A binder for this bacterial protein, of the polyketide cyclase / dehydrase and lipid transport family, must cover a largely nonpolar site assembled from helix, strands and loops. Aliphatic and aromatic side chains offer surface to bury, but the arginines, serines and backbone groups among them need either polar partners or access to water.

The target sequence is: MQVDVRTEIVIDRPPSTVAAYAADPANVPRWYANIHEVRWVSEPPLRTGSQLEFAAQFLGRRLVYTYEVTEYVPGSLLVMRTARGPFPMETSYTWEPTAAGTRMTLRNRGEPAGFSRVLAPVLESAVRRANRADLARLKAELEAE

The starting design, a three-helix minibinder of 66 residues, is: SFSERVTTALIGLGGTSKPIYQELVAALEDILKNRDLSDSNREEVKSARATLKYLIRELKKAEAAQ

The two are predicted to dock like this:
């Protein structure tokens, strides 16, 4: 079953500032609700081929997965895909300048197995609402400086 | 189990925001009103609803413990 959700937000800060904060693995737990740790598997700095391990937890269940950076244009684009995880997943960020600052997009997609298509809209609704909340937290963090 | 698959999918796709689960339960209940739904799809939707109701109860317990 395919899940593909895109959300966006406008942040009143320059694209280089927003992207540097959002792409930094050390900052991920500050704005994602369910990710508690991100660890380098490869060595910094971030580049295509970099690997990062994410540790997420919800209601006593822990999920650890490794993402590999498949595309990286500093200040503009970051795409990561599972190198090791429970199902194929991809997370993409884009950052574009606007008159009001930066338009940031967040795209989460994946292919969780063992679900019929009737559940896809429900899973996508959950993901969309959670991603909007995470982006709102990121905006609040960046704009509070 | 089905519950574990739902939870894993939600965590992996970033869908673990607690304020929305009641709306998702309502959406699943609307799907169950479809009389043309196959027996296997109906059971899957019922299982997803039970999972979300369980998650809502666990979130409420976690909030009460703080």
């Amino acid at each position: 079953m395919q899940v593909d959700v895109r959300t966006e937000i406008v942040i009143d800060r320059p694209p280089s500032t927003v992207a540097a904060y959002a792409a930094d693995p050390a900052n991920v737990p500050r704005w994602y609700a369910n990710i508690h740790e991100v660890r380098w598997v490869s060595e910094p700095p971030l580049r295509t081929g970099s690997q990062l391990e994410f540790a997420a937890q919800f209601l006593g269940r822990r999920l650890v997965y490794t993402y590999e950076v498949t595309e990286y244009v500093p200040g503009s684009l970051l795409v990561m895909r599972t190198a090791r995880g429970p199902f194929p997943m991809e997370t993409s960020y884009t950052w574009e300048p606007t008159a009001a600052g930066t338009r940031m997009t967040l795209r989460n997609r994946g292919e969780p197995a063992g679900f019929s298509r009737v559940l896809a809209p429900v899973l996508e609704s959950a993901v969309r609402r959670a991603n909007r909340a995470d982006l709102a937290r990121l905006k609040a963090e960046l704009e509070a400086e | 189990s089905f519950s574990e698959r739902v939870t894993t999918a939600l965590i992996g796709l970033g869908g673990t925001s607690k304020p929305i689960y009641q709306e998702l339960v309502a959406a699943l209940e609307d799907i169950l009103k479809n009389r043309d739904l196959s027996d296997s799809n109906r059971e899957e939707v019922k299982s997803a609803r039970a999972t979300l109701k369980y998650l809502i109860r666990e979130l409420k317990k976690a909030e009460a413990a703080q």

All complexes here are computed models, and the outcomes are predicted from them rather than measured. Each mutant is made from the incumbent, the best design so far, and compared with it. Mutated positions belong to the binder, and the residues they contact to the target.

## Thr7Tyr + Gly15Phe

Thr7, in helix 1, rests against target Arg61, while the loop residue Gly15 grazes Ala126, Val127 and Ala130. The pair is predicted to be deleterious. No reliable pose emerges; either aromatic ring might crowd the interface, but their effects cannot be separated.

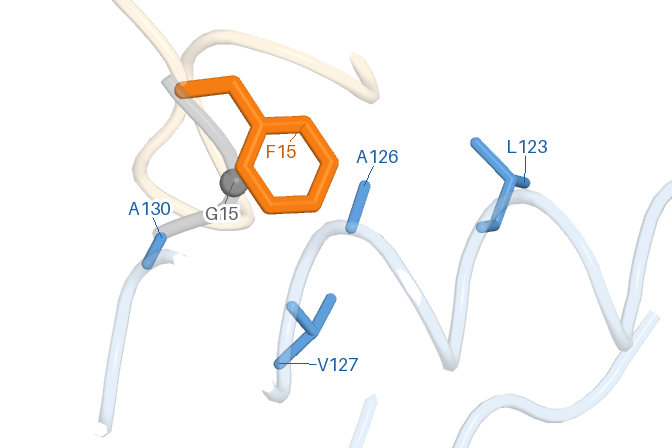
Gly15Phe, with the old residue in gray, the new in orange, and target Leu123, Ala126, Val127 and Ala130 in blue. Throughout, dashed lines are the polar contacts of just the one model drawn; the text follows the consensus of the predictions, so the two can differ.

## Arg5Val

Arg5, in helix 1, lies against target Phe115. With valine, predicted affinity is far lower. The pose is uncertain, but a short, branched side chain may both lose reach and weaken the helix.

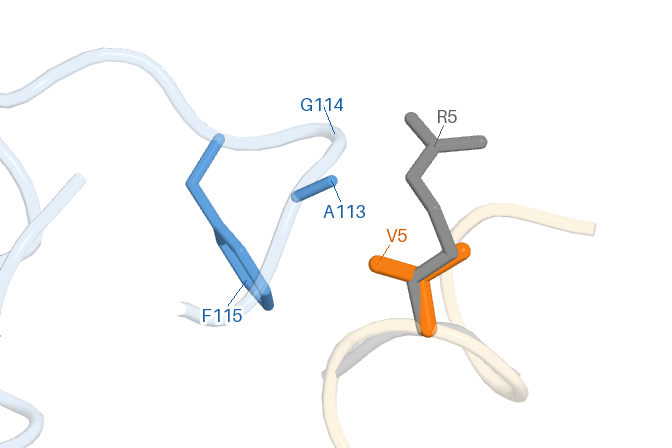
Arg5Val beside target Ala113, Gly114 and Phe115.

## Ala48Glu

Ala48, in helix 3, touches target Leu119. Glutamate is predicted to diminish binding. The model gives no dependable placement, though pressing a larger, charged group against leucine is plausibly costly.

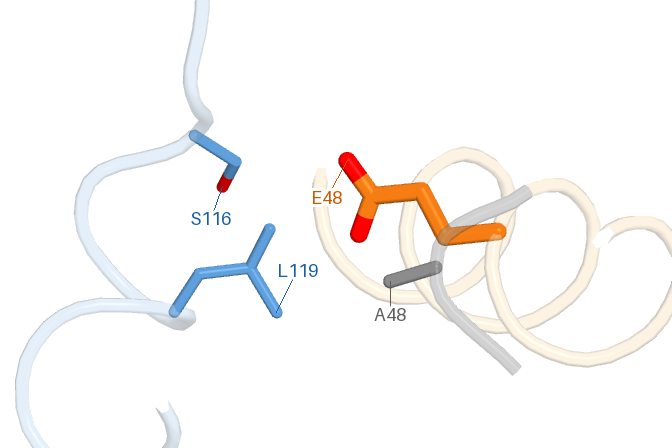
Ala48Glu near target Ser116 and Leu119.

## Leu24Met + Glu44Ser

Leu24, in helix 2, meets target Val122 and Ala126. Glu44, in helix 3, contacts Phe115, Ser116 and Leu119, hydrogen-bonding to the side chain and backbone of Ser116. The combination is predicted to be neutral, so the starting design stays. Met24 keeps leucine's partners, Ser44 scarcely reaches Ser116, and binder Thr8 gains target Leu63. Gains and losses may cancel.

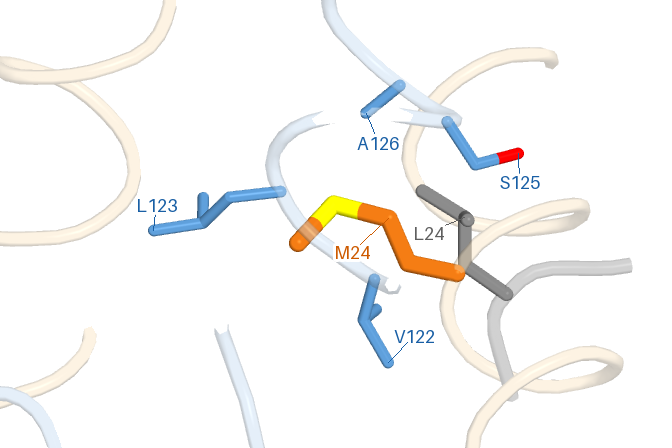
Leu24Met with target Val122, Leu123, Ser125 and Ala126.

## Ala27Met

Ala27, in helix 2, has no persistent contact with the target. Methionine is predicted to boost binding greatly, and this mutant becomes the incumbent. Met27 reaches target Pro121, Val122 and Ser125, probably covering helical surface that a methyl group leaves exposed.

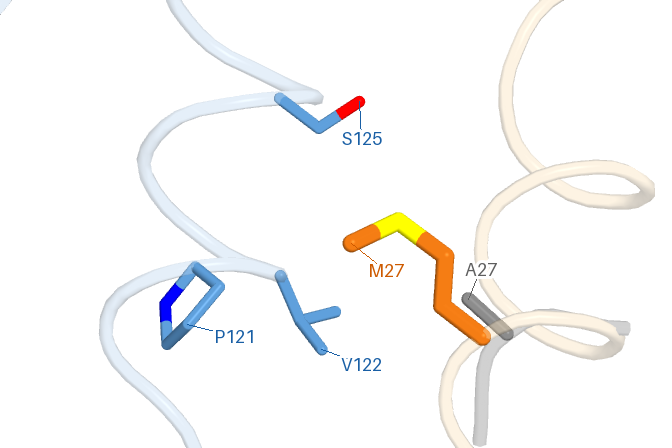
Ala27Met facing target Pro121, Val122 and Ser125.

## Arg5Glu

This mutation reverses the charge of Arg5, the neighbor of target Phe115. The predicted effect is strongly negative. Again no trustworthy pose results. Taken with valine, this suggests that arginine's length or its guanidinium group matters beside the target loop.

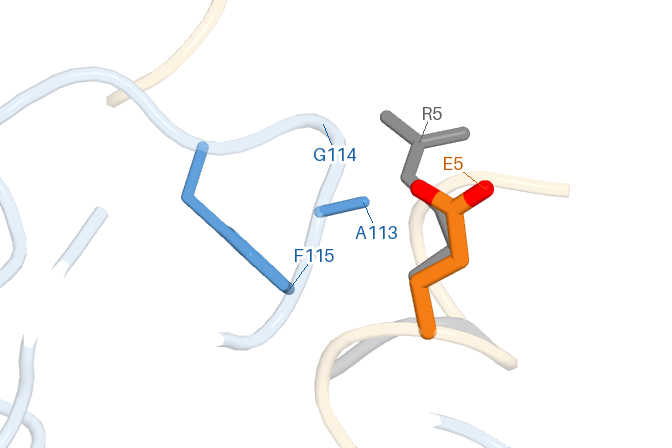
Arg5Glu beside target Ala113, Gly114 and Phe115.

## Leu24Tyr

In the incumbent, Leu24 contacts target Val122, Ser125 and Ala126. Tyrosine is predicted to destabilize the complex. It loses Val122, and despite some gains elsewhere, binder Ile20, Tyr21 and Asn41 part from target Ala126, Phe58 and Val118, respectively. The rigid ring seems to shift the binder.

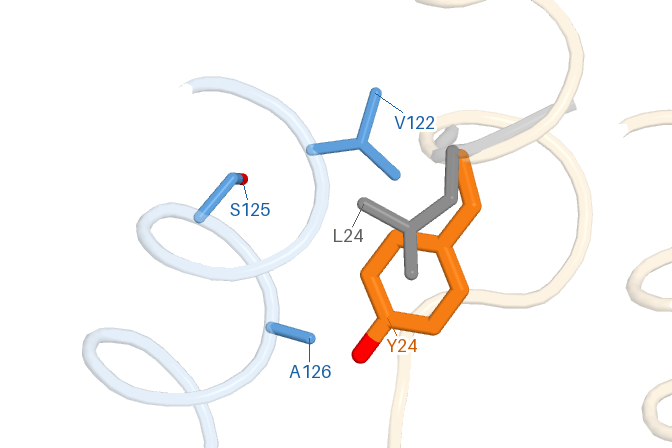
Leu24Tyr with target Val122, Ser125 and Ala126.

## Glu44Val

Glu44 still hydrogen-bonds to target Ser116 and touches Phe115 and Leu119. Valine is predicted to be highly deleterious. It contacts Ser116, Val118 and Leu119 but gives up Phe115 and the hydrogen bonds, on which this particular incumbent may depend.

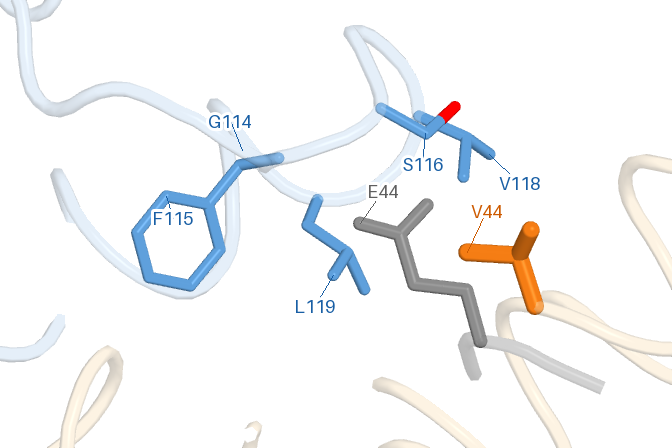
Glu44Val near target Phe115, Ser116, Val118 and Leu119.

## Gly15Ile

Lacking a side chain, Gly15 only brushes target Ala126, Val127 and Ala130. Predicted affinity is much higher with isoleucine, which is carried forward alongside Met27. Ile15 settles on Ala126 and Val127, likely filling a nonpolar gap. Nearby, the backbone of binder Ile11 replaces binder Thr16 as the hydrogen-bond partner of target Asn34. The earlier phenylalanine may have been too large, or undermined by Thr7Tyr.

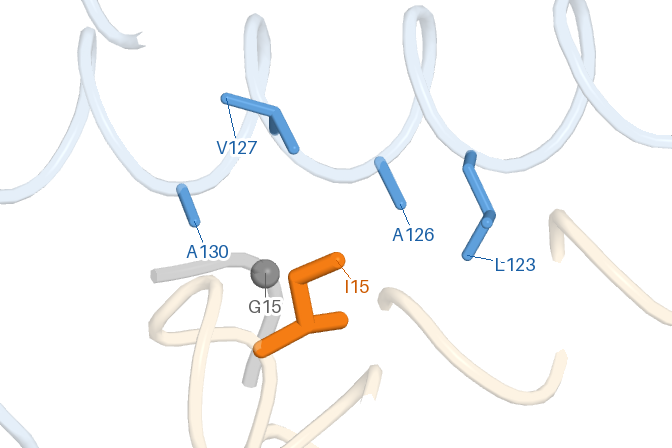
Gly15Ile with target Leu123, Ala126, Val127 and Ala130.

## Phe2Tyr + Glu23Asp

Phe2, in helix 1, leans on target Phe115, and Glu23, in helix 2, lies along Arg129 in a salt bridge. Predicted affinity is essentially unchanged. Both the aromatic contact and the salt bridge survive, which probably explains the tolerance.

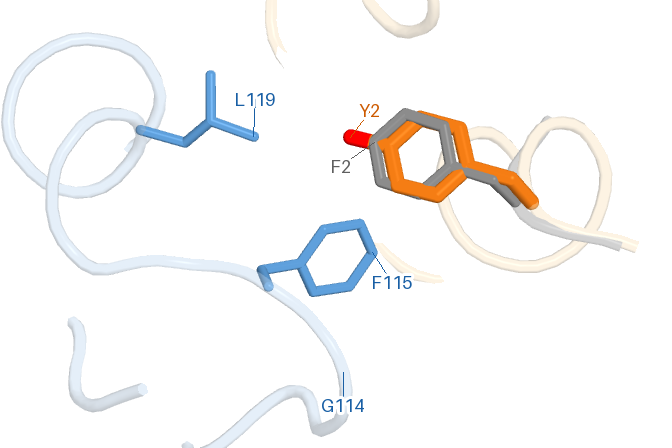
Phe2Tyr beside target Gly114, Phe115 and Leu119.

## Val6Phe + Leu24Met

Val6, in helix 1, touches target Phe115, while Leu24 sits on Val122 and Ala126. Together the mutations are predicted to be beneficial, and both enter the incumbent. Phe6 adds target Leu123, Met24 retains the same partners, and binder Arg5 exchanges its Phe115 contact for a hydrogen bond to the Gly114 backbone. The ring's added reach is a plausible cause, although neither mutation is tested alone.

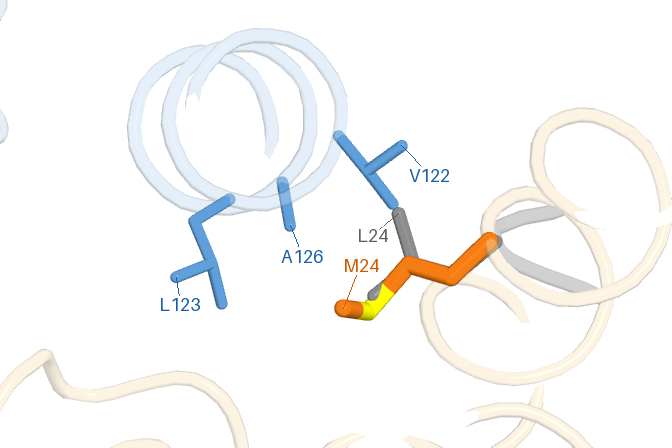
Leu24Met with target Val122, Leu123 and Ala126.

## Glu44Val in a new background

Glu44 retains its Ser116 hydrogen bonds and its contacts with target Phe115 and Leu119. This time valine is predicted to be neutral, and glutamate stays. Val44 touches Ser116 and Leu119 but again forms no hydrogen bonds, so local contacts do not explain the difference. Packing acquired at positions 6, 15 and 24 may make those bonds dispensable.

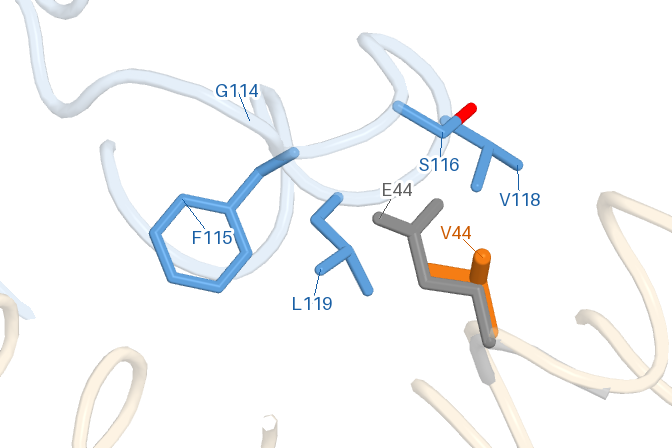
Glu44Val among target Phe115, Ser116, Val118 and Leu119.

## Met27Gln

Met27 now lies across target Val122 and Ser125. Glutamine leaves predicted binding about the same. It keeps Val122 and hydrogen-bonds to Ser125, suggesting that length matters more here than a wholly nonpolar character.

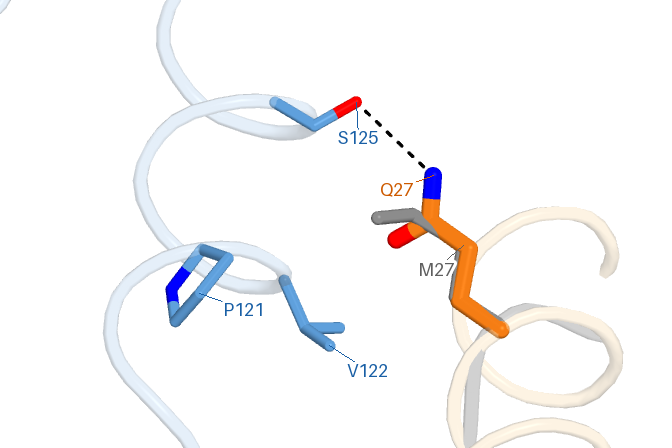
Met27Gln facing target Pro121, Val122 and Ser125.

## Glu44Gln + Leu55Phe

Glu44 engages target Phe115, Ser116 and Leu119, whereas Leu55, further along helix 3, just skims Phe58 and Leu59. The predicted effect is negligible. Gln44 hydrogen-bonds to the backbone of Gly114 and Ser116, and Phe55 meets target Phe58, Leu59 and Arg61. However, binder Phe6, Val45 and Ala48 lose target Leu123, Val118 and Leu119, respectively, perhaps offsetting the gains.

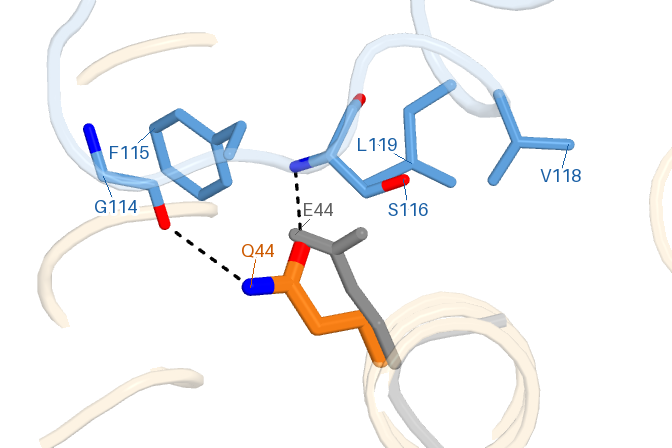
Glu44Gln near target Gly114, Phe115, Ser116 and Leu119.

## Gly12Met

Gly12, in helix 1, makes only glancing contact with target Leu63, Phe87 and Met89. Methionine is predicted to be neutral. It presses against these residues as well as Tyr65 and Pro86, while binder Ala9 loses target Pro112 and binder Leu13 trades Val3 for Met89. Making room may cost as much as the burial returns.

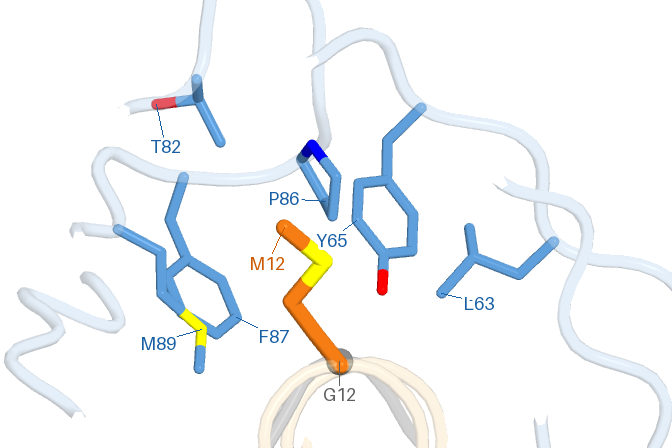
Gly12Met among target Leu63, Tyr65, Pro86, Phe87 and Met89.

## Thr16Met + Glu58Leu

The loop residue Thr16 contacts target Asn34 and Phe58, and Glu58, in helix 3, touches target Leu59. The pair is predicted neither to stabilize nor to destabilize the complex. Met16 adds Ala56 and a backbone hydrogen bond to Asn34, but binder Ile11 loses its equivalent bond, and Leu58 keeps the same partner. The changes appear to balance.

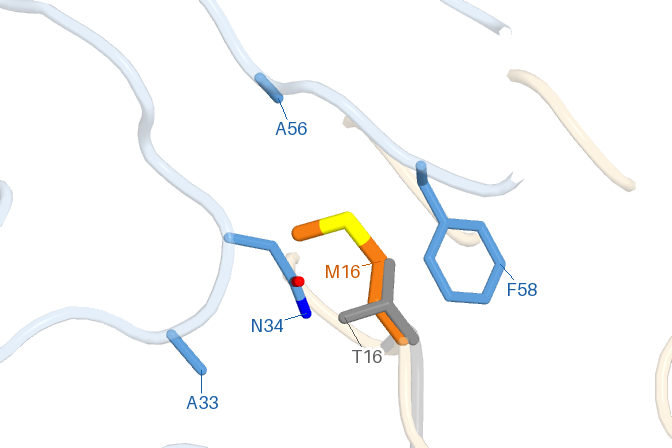
Thr16Met with target Ala33, Asn34, Ala56 and Phe58.

## What the predictions favor

The best design carries Val6Phe + Gly15Ile + Leu24Met + Ala27Met, and its predicted affinity is far higher than that of the starting design.

Its sequence is: SFSERFTTALIGLGITSKPIYQEMVAMLEDILKNRDLSDSNREEVKSARATLKYLIRELKKAEAAQ

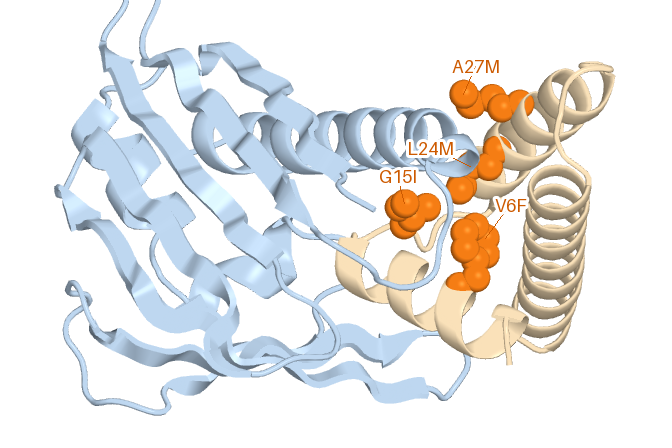
The final complex, with the target in pale blue, the binder in pale orange and side chains that differ from the start as orange spheres.

The predictions chiefly favor fuller coverage of the target helix from Pro121 to Val127. That means a branched aliphatic residue at binder position 15 and a long, flexible one, methionine or glutamine, at 27. Phenylalanine at 6 with methionine at 24 is favored as a pair. Beside the target loop from Gly114 to Ser116, the models prefer arginine at 5, and a hydrogen-bonding glutamate is the safest choice at 44, although its importance depends on the background. Positions 2 and 23 tolerate changes that keep them aromatic and acidic, respectively.

The predictions disfavor valine or glutamate at 5, tyrosine at 24, glutamate at 48, and tyrosine at 7 combined with phenylalanine at 15. Mutants with larger side chains at 12, 16 or 55 bring no predicted gain, so each new contact should be weighed against those it displaces.